Biochemist: The target is the ferritin-like metal-binding protein YciE, from Bacteroidota.

Target sequence: MSDDTPKHLDPQLLKQVFIHNLNRIYFGKCYLNNNLAHIMDLASFKALKLAIGEFWDDVKKQITRMEEIYANIGEIPSDKNCNPIKSIVKDEFCLDEDQSLSILRDMDIIMYLQLLEHVNITSCRMLIMVAKLLEHETAQQLLTECFDESMDNDQLFMIISKEYLTED

Starting minibinder: DPTVDFIESEITYFRARRKYLWLRRQSGPGENAGVLARLARDVDETLAEFRAAEARYLADRRADQ

Backbone model:
């Protein structure tokens, strides 16, 4: 039996939890980065295009921070498991190519972008906790920056949705 | 465009707030006091600009009704 009862699980298991989930977010972000130009081009509302730009800038920074985390902990990223972010993004914004109502397309884009931010929020919160238990101070700081960006972007997308839904 | 101005000012405020919070989290008592004071002022200024842009946006919507 583990003798981690006083504080936390076995450090090697914690490290596996950390690496497993960091791999999923990292490669999901890389995949997302390759698809955001297309999504921005499909968006109609100027405010949404601006918010996608901010989201995209943050995705690029998050990729760079995660690469710094890998270097700091001496690990190499591995993309061999099912990837929830890629599953959400792949062909998936599920945008109807024949959708003639721009509001419906924009609302679909917003919904999927907020889903992606909540994947990141949930994952970063857990990764920050594990990084703290593993005493990885650099990872804690960098993941907190990623978390803060996603919290702000989620709020930004909520404001844009409200704008759309309350305009006559 | 009042809607664009509203969203841009909020993004600017969020960025200023994140910079301030990140440094505050890394600072012990009295550490970085001058920089923190400057960043806090930036947060206040960007929040004021955001609220002003929001007010203009809301006024513009009422005028269109």
């Amino acid at each position: 039996m583990s003798d981690d009862t006083p504080k936390h699980l076995d450090p090697q298991l914690l490290k596996q939890v950390f690496i497993h989930n960091l791999n999923r977010i990292y490669f999901g972000k890389c995949y997302l980065n390759n698809n955001l130009a297309h999504i921005m081009d499909l968006a109609s509302f100027k405010a949404l295009k601006l918010a996608i730009g901010e989201f995209w800038d943050d995705v690029k920074k998050q990729i760079t921070r995660m690469e710094e985390i890998y270097a700091n902990i001496g690990e190499i990223p591995s993309d061999k498991n099912c990837n929830p972010i890629k599953s959400i993004v792949k062909d998936e914004f599920c945008l109807d190519e024949d959708q003639s109502l721009s509001i419906l397309r924009d609302m679909d884009i917003i919904m999927y972008l907020q889903l992606l931010e909540h994947v990141n929020i949930t994952s970063c919160r857990m990764l920050i906790m594990v990084a703290k238990l593993l005493e990885h101070e650099t990872a804690q700081q960098l993941l907190t920056e990623c978390f803060d960006e996603s919290m702000d972007n989620d709020q930004l997308f909520m404001i844009i949705s409200k704008e759309y839904l309350t305009e006559d | 465009d009042p809607t664009v101005d509203f969203i841009e000012s909020e993004i600017t405020y969020f960025r200023a707030r994140r910079k301030y919070l990140w440094l505050r989290r890394q600072s012990g008592p009295g550490e970085n006091a001058g920089v923190l004071a400057r960043l806090a002022r930036d947060v206040d200024e960007t929040l004021a600009e955001f609220r002003a842009a929001e007010a203009r946006y809301l006024a513009d919507r009422r005028a269109d009704q």

All structures and binding effects discussed here are computed predictions, not measurements.

Does Gln26His in the binder weaken binding?

Structural biologist: Yes, it is predicted to. Gln26, on the first helix, hydrogen-bonds to the target's Gln141, and with histidine there the binder has no reliable placement. The stiffer ring may be unable to reproduce that bond. The starting design remains the parent.

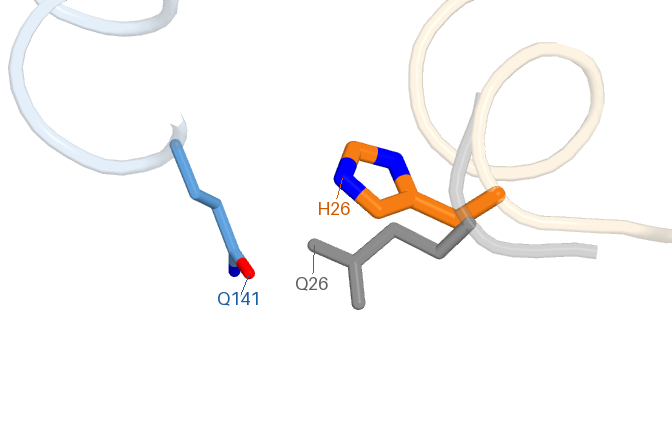
Gln26His beside the target's Gln141, with the old side chain in gray, the new one in orange and target residues in blue. In every panel, a dashed line is a polar contact in that particular model; the text goes by what most predictions agree on, which may be fewer bonds.

Biochemist: What consequence does Thr3Phe have for binding?

Structural biologist: Predicted binding becomes stronger. Near the start of the first helix, threonine touches only the target's Phe45, while phenylalanine also reaches Ala47, Ile159, Ile160 and Glu163. Covering this largely hydrophobic patch probably outweighs the loss of contact between binder Trp22 and target Glu145. This mutant becomes the parent.

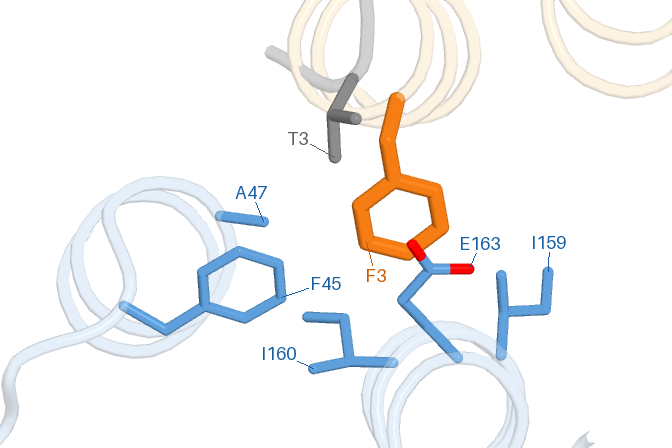
Thr3Phe among the target's Phe45, Ala47, Ile159, Ile160 and Glu163.

Biochemist: Is the binder improved by Gln65Arg?

Structural biologist: It appears not; predicted binding hardly changes. The binder's last residue trades a hydrogen bond with the target's Asp168 for a salt bridge. Both sit at chain ends, where mobility and water may limit what a charge pair adds. Gln65 stays.

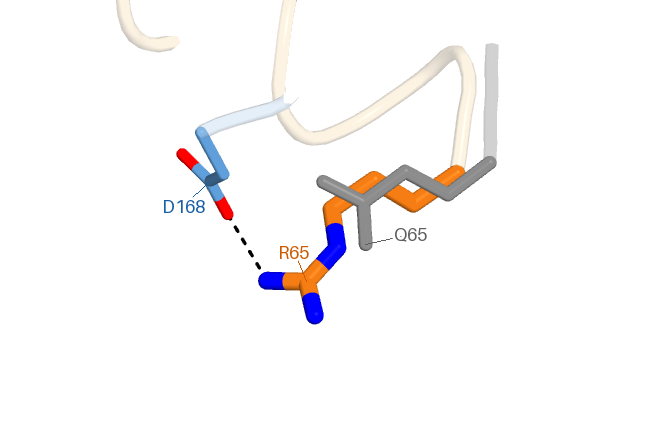
Gln65Arg beside the target's Asp168.

Biochemist: Hypothetically, would Phe14Arg make binding worse or better?

Structural biologist: Neither, according to the predictions. Midway along the first helix, Phe14 rests against the target's Asp152. Arginine keeps that contact, adding a salt bridge to target Asp58 and a hydrogen bond to Asn153. However, binder Arg18 loses its bridge to target Glu54, and binder Gln65 its bond to target Asp168. The gains and losses may cancel, and the parent keeps phenylalanine.

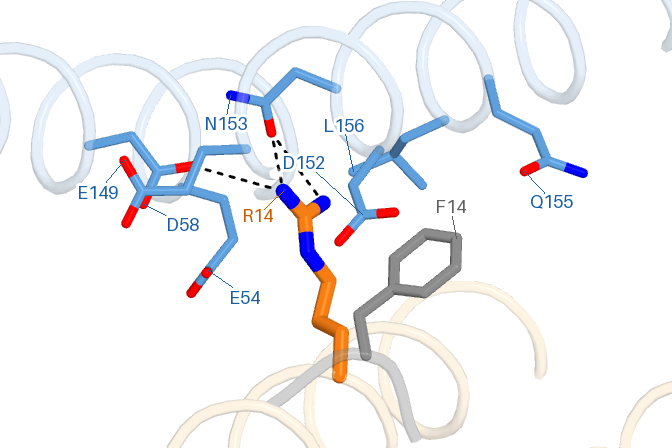
Phe14Arg with the target's Glu54, Asp58, Asp152 and Asn153.

Biochemist: Does Phe3Tyr weaken binding?

Structural biologist: Yes, in the model it does. The ring still meets the target's Ala47 and Glu163 but leaves Phe45, Ile159 and Ile160, suggesting that the hydroxyl fits poorly against that nonpolar surface. Among other shifts, binder Trp22 regains target Glu145, apparently without making up the difference. Phe3 stays.

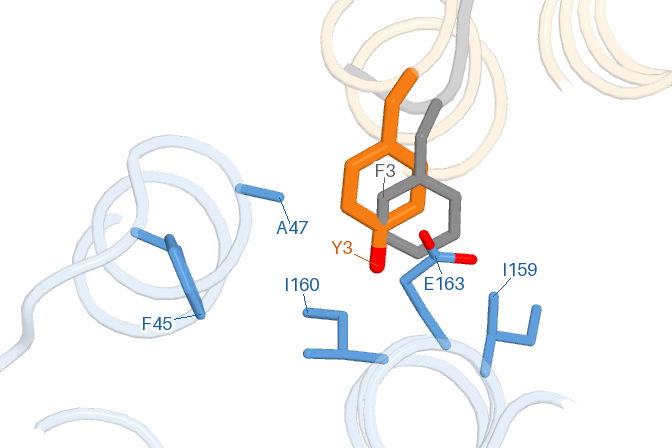
Phe3Tyr among the target's Phe45, Ala47, Ile159, Ile160 and Glu163.

Biochemist: What does Arg18Tyr do to binding?

Structural biologist: Predicted binding becomes much weaker. From the first helix, Arg18 forms salt bridges with the target's Glu54, Asp58 and Asp152 and lies against Glu149. The mutant has no dependable bound arrangement and is dropped. A bulky, uncharged ring is plausibly a poor match for this acidic cluster.

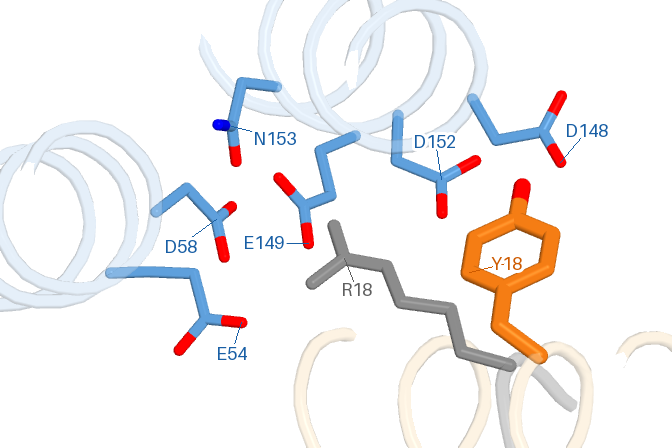
Arg18Tyr overlaid on the parent's pose, near the target's Glu54, Asp58, Glu149 and Asp152.

Biochemist: Is the binder improved by Ile11Arg together with Phe14Glu?

Structural biologist: It appears not; modelled binding worsens greatly. In the parent's first helix, Ile11 nestles against the target's Leu50, Glu54 and Leu156, and Phe14 against its Asp152. How the mutant docks is uncertain. It may suffer from a charge between leucines, an acid beside an aspartate, or both. Neither substitution is kept.

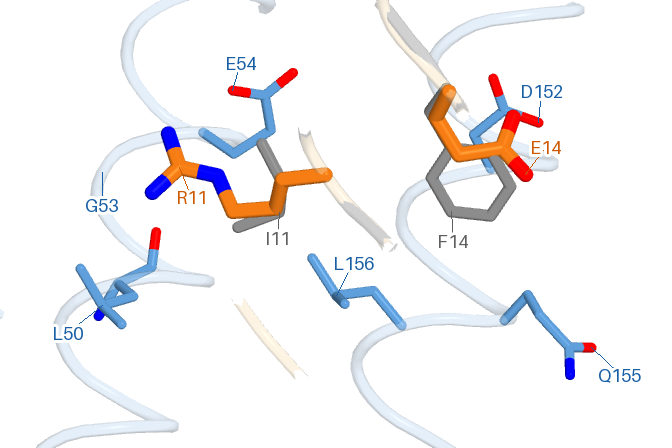
Ile11Arg and Phe14Glu overlaid on the parent's pose, near the target's Leu50, Glu54, Asp152 and Leu156.

Biochemist: Would Phe3Arg with Phe6Leu make binding worse or better?

Structural biologist: Worse, by prediction. Both phenylalanines touch the target's Ile159, and Phe3 covers the surrounding hydrophobic patch too. Without them, no convincing complex emerges. Losing aromatic packing is a likely cause, though the two effects cannot be separated. The parent retains both rings.

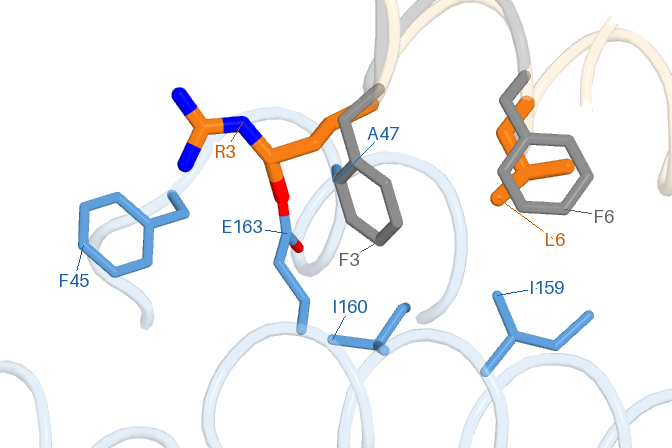
Phe3Arg and Phe6Leu with the target's Phe45, Ala47, Ile159, Ile160 and Glu163.

Biochemist: Does Arg17Lys weaken binding?

Structural biologist: No, predicted binding looks unaffected. Either side chain reaches from the first helix to form a salt bridge with the target's Asp152, so the charge seems to matter more than the group carrying it. New contacts from binder Arg25 to target Gln141 and binder Arg61 to target Thr166 bring no evident benefit. Arg17 stays.

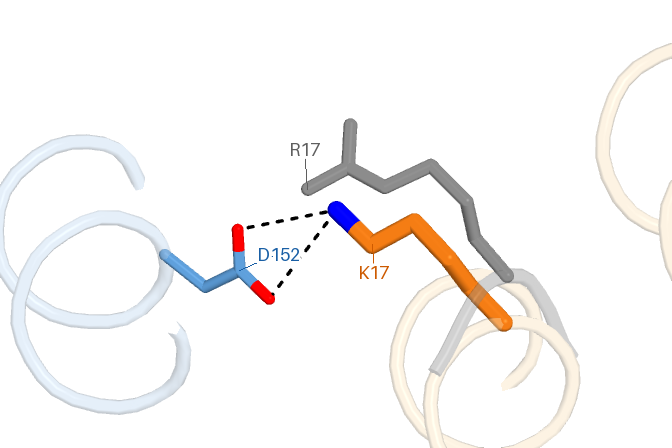
Arg17Lys beside the target's Asp152.

Biochemist: What consequence do Arg17Tyr and Arg61Leu have together?

Structural biologist: Binding is expected to become far weaker. The substitutions remove the charge that pairs with target Asp152 and a second-helix arginine that rests on target Thr166, leaving the binder's placement unresolved. Giving up positive charge against so acidic a surface could explain this, but neither substitution can be blamed alone. Both are discarded.

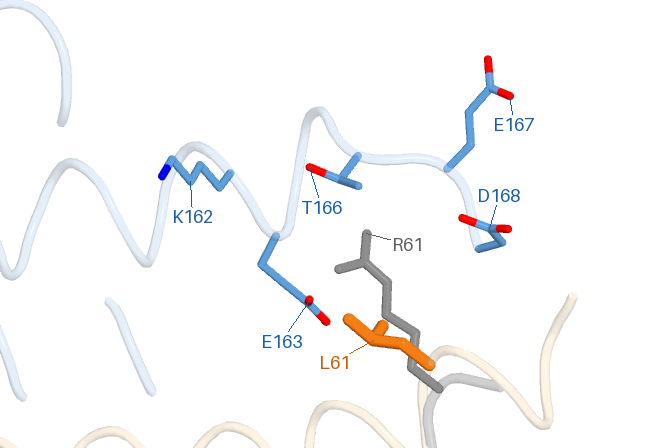
Arg61Leu overlaid on the parent's pose, near the target's Glu163, Thr166, Glu167 and Asp168.

Biochemist: Is the binder improved by Arg15Leu plus Arg18Pro?

Structural biologist: It appears not; computed binding falls sharply. Both arginines pair with the target's Glu54, and Arg18 also with its Asp58 and Asp152. The mutant cannot be placed with confidence. Neither replacement can form a salt bridge, and proline, lacking a backbone amide hydrogen, may also distort the first helix. The parent is unchanged.

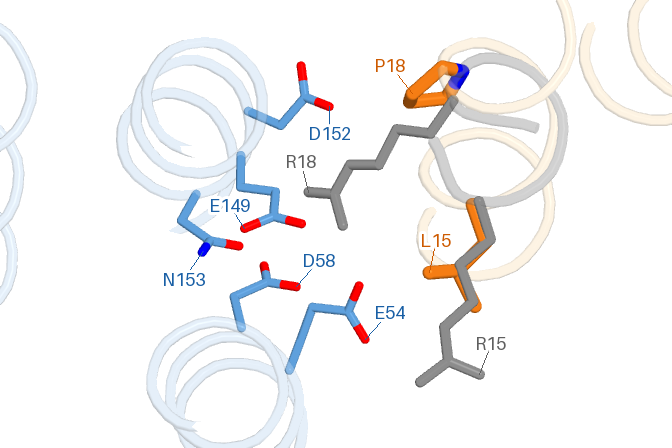
Arg15Leu and Arg18Pro overlaid on the parent's pose, near the target's Glu54, Asp58 and Asp152.

Biochemist: Hypothetically, would Ile11Lys alone be worse or better?

Structural biologist: Much worse for predicted binding. Isoleucine's packing against the target's Leu50, Glu54 and Leu156 gives way to an ill-defined complex. The glutamate might seem a good partner for lysine, but the leucines probably call for a nonpolar neighbor. Ile11 stays.

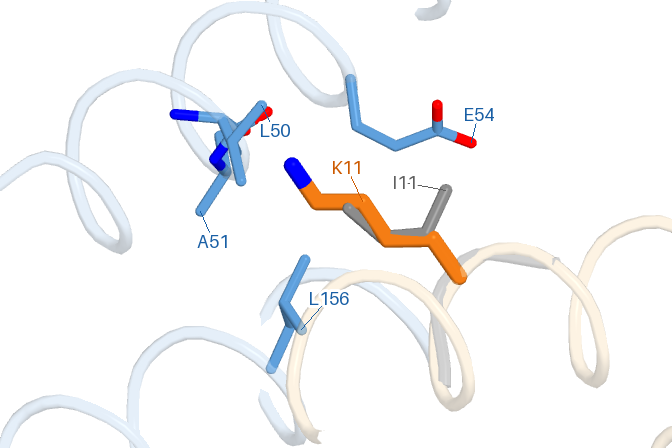
Ile11Lys overlaid on the parent's pose, near the target's Leu50, Ala51, Glu54 and Leu156.

Biochemist: Does Tyr57His weaken binding?

Structural biologist: No, it greatly strengthens predicted binding. On the second helix, histidine preserves tyrosine's hydrogen bond to the target's Glu163 without packing against it. Elsewhere, binder Trp22 gains contact with target Glu145 and a hydrogen bond to Asp148. Binder Arg18 also meets target Asp148 but loses Asp58, and the bond between the chain ends disappears. The smaller ring may let the binder settle differently, although the contacts do not readily explain so large a gain. This mutant becomes the parent.

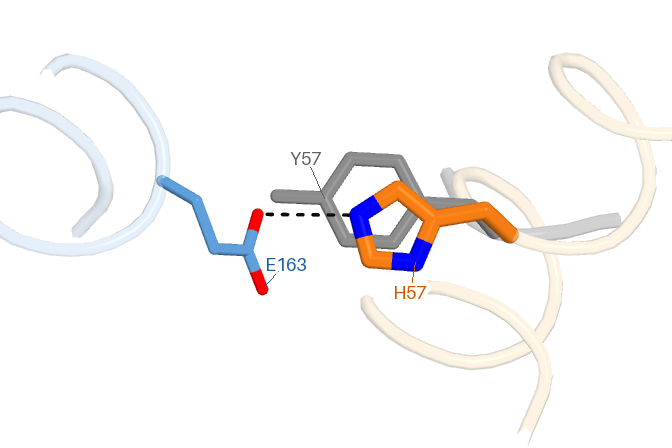
Tyr57His beside the target's Glu163.

Biochemist: What consequence does Arg17Leu have?

Structural biologist: Modelled binding becomes much weaker. The salt bridge to target Asp152 vanishes, and leucine finds no lasting partner. The binder shifts, separating its Ile11 from target Leu50 and breaking the bridge from its Arg25 to target Asp148. Since lysine is tolerated, a positive charge here seems to help hold the helix in register. Arg17 is retained.

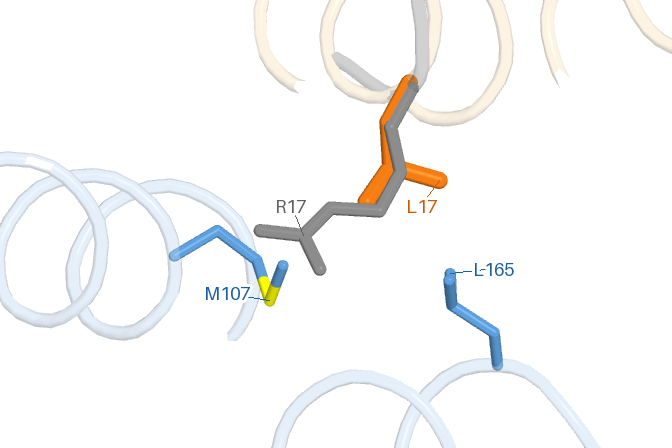
Arg17Leu with the parent overlaid on the mutant's pose, showing the target's Met107 and Leu165.

Biochemist: Is the binder improved by Glu8Leu with Arg61Val?

Structural biologist: It appears not; predicted binding worsens. Leu8, on the first helix, touches the target's Leu50 just as glutamate does, while binder Ile11 loses that contact. Valine gives up arginine's salt bridge to target Glu163 and its hydrogen bonds to the backbone of Glu163 and Glu167. Either loss could contribute, and neither substitution goes forward.

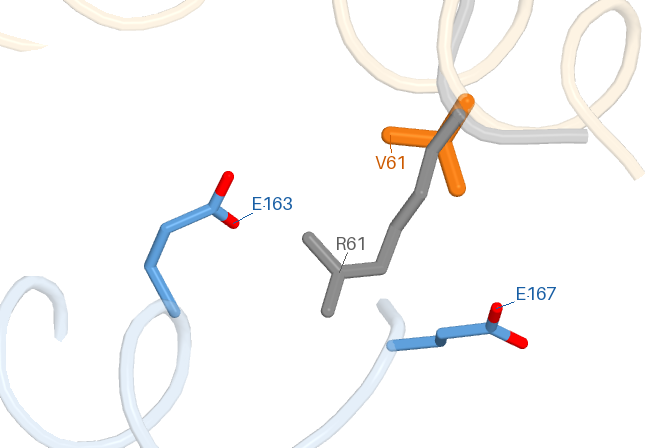
Arg61Val with the target's Glu163 and Glu167.

Biochemist: Would Phe6Tyr make binding worse or better?

Structural biologist: Neither, in the model. Both rings lie against the target's Ile159. Unlike at binder position 3, the hydroxyl seems harmless, perhaps because it can face water. The parent keeps Phe6.

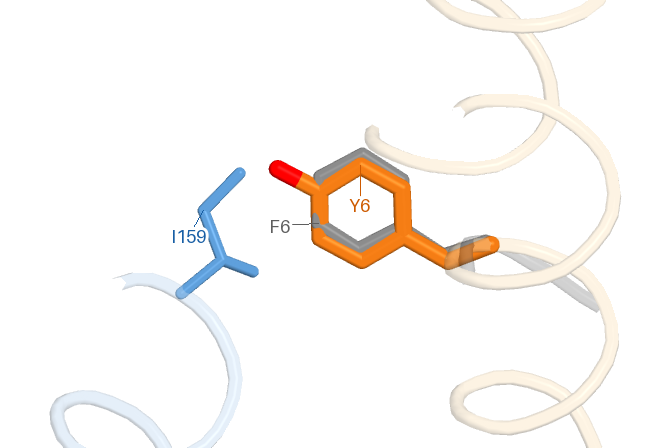
Phe6Tyr beside the target's Ile159.

Biochemist: Do Glu10Leu and Asp64Arg together weaken binding?

Structural biologist: No, they are predicted to strengthen it. Binder position 10, on the first helix, touches the target's Leu156 before and after, but leucine offers it a hydrophobic partner. Position 64, on the second helix, makes no persistent contact either way. Both substitutions also make the binder less negative, which may suit this acidic target, so the credit cannot be divided. Both enter the parent.

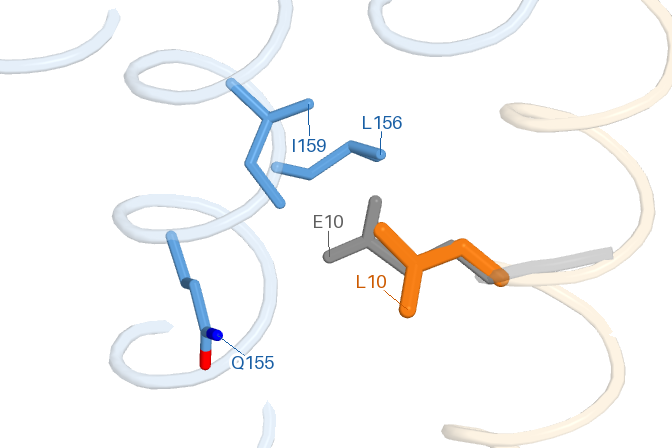
Glu10Leu with the target's Gln155, Leu156 and Ile159.

Biochemist: What happens to binding with Phe14Lys and Arg64Lys?

Structural biologist: It is predicted to become far weaker. Lys14 keeps phenylalanine's contact with target Asp152 but loses Gln155. Binder Leu10 also comes away from target Leu156, and binder Trp22 from target Asp148, despite some new contacts elsewhere. Position 64 remains off the interface, which points toward the missing ring without proving it, especially as arginine at position 14 is tolerated in an earlier parent. Neither substitution is kept.

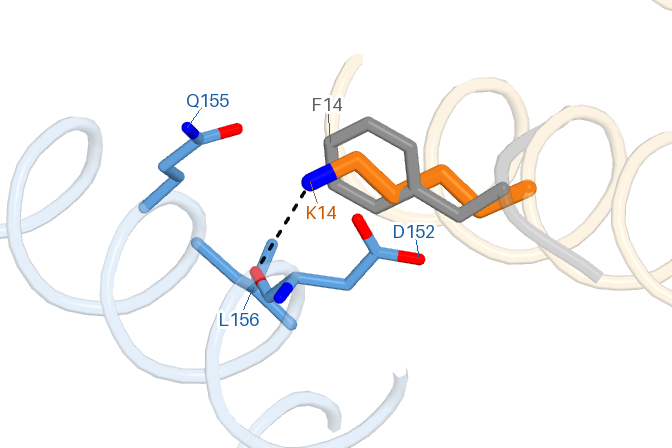
Phe14Lys with the target's Asp152, Gln155 and Leu156.

Biochemist: Is the binder improved by Arg18Asn with Gln26Tyr?

Structural biologist: It appears not; computed binding stays about the same. Asn18 replaces salt bridges to the target's Glu54 and Asp152 with a hydrogen bond to Asp152. Tyr26 keeps glutamine's contact with target Gln141 and adds hydrogen bonds to its side chain and backbone. That may offset the lost bridges, or a small polar residue may simply be acceptable at position 18. The parent stands.

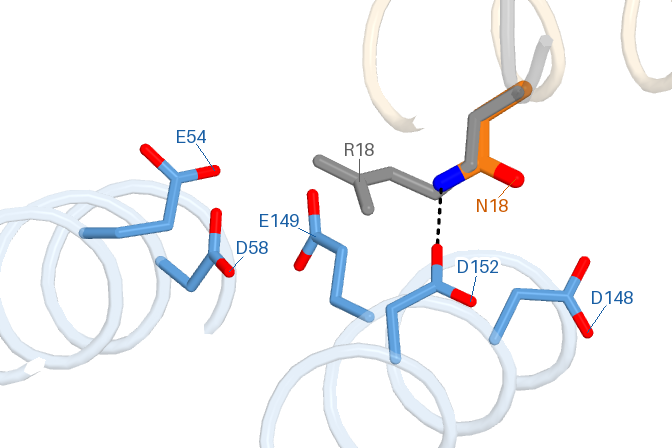
Arg18Asn with the target's Glu54, Asp58, Asp148, Glu149 and Asp152.

Biochemist: Which design ranks highest overall?

Structural biologist: The one carrying Thr3Phe, Glu10Leu, Tyr57His and Asp64Arg. It has a confidently modelled interface and is predicted to bind far better than the starting design.

Its sequence is: DPFVDFIESLITYFRARRKYLWLRRQSGPGENAGVLARLARDVDETLAEFRAAEARHLADRRARQ

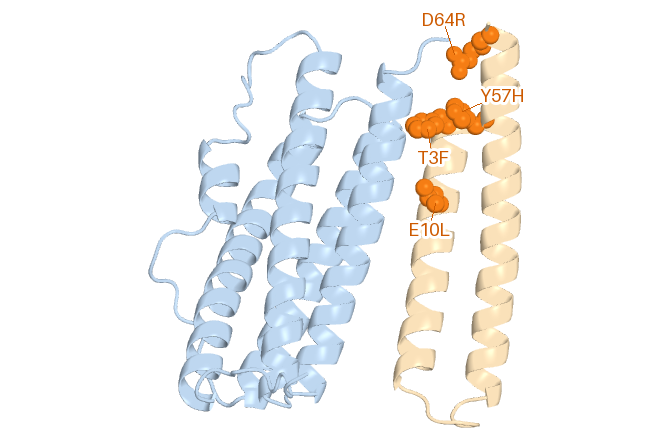
The whole final complex, with the target in pale blue, the binder in pale orange and side chains that differ from the start as orange spheres.

Biochemist: So what does this target want from a binder?

Structural biologist: The predictions favor a first helix that begins with a hydrophobic face and continues with a positively charged one. Binder Phe3 covers the target's Ala47 and Ile160, and binder Ile7 and Ile11 meet its Leu50 and Leu156. Position 6 accepts phenylalanine or tyrosine, and Leu10 is favored in combination with Arg64.

Farther along, binder Phe14 supplies packing, while Arg15, Arg17 and Arg18 engage the target's acidic Glu54, Asp57 and Asp152. Position 17 accepts arginine or lysine, and position 18 tolerates asparagine, at least alongside Tyr26. On the second helix, histidine is strongly favored over tyrosine at position 57, and it joins Arg61 in holding the target's Glu163.

The predictions argue against tyrosine at binder positions 3 or 18, a positive charge at 11, leucine at 17 and histidine at 26. Less certainly, because they come in pairs, they disfavor lysine or glutamate at 14, proline at 18 and nonpolar replacements for Arg15 or Arg61. Even on this acidic target, they favor keeping the hydrophobic contacts nonpolar and placing positive charge where it meets carboxylates.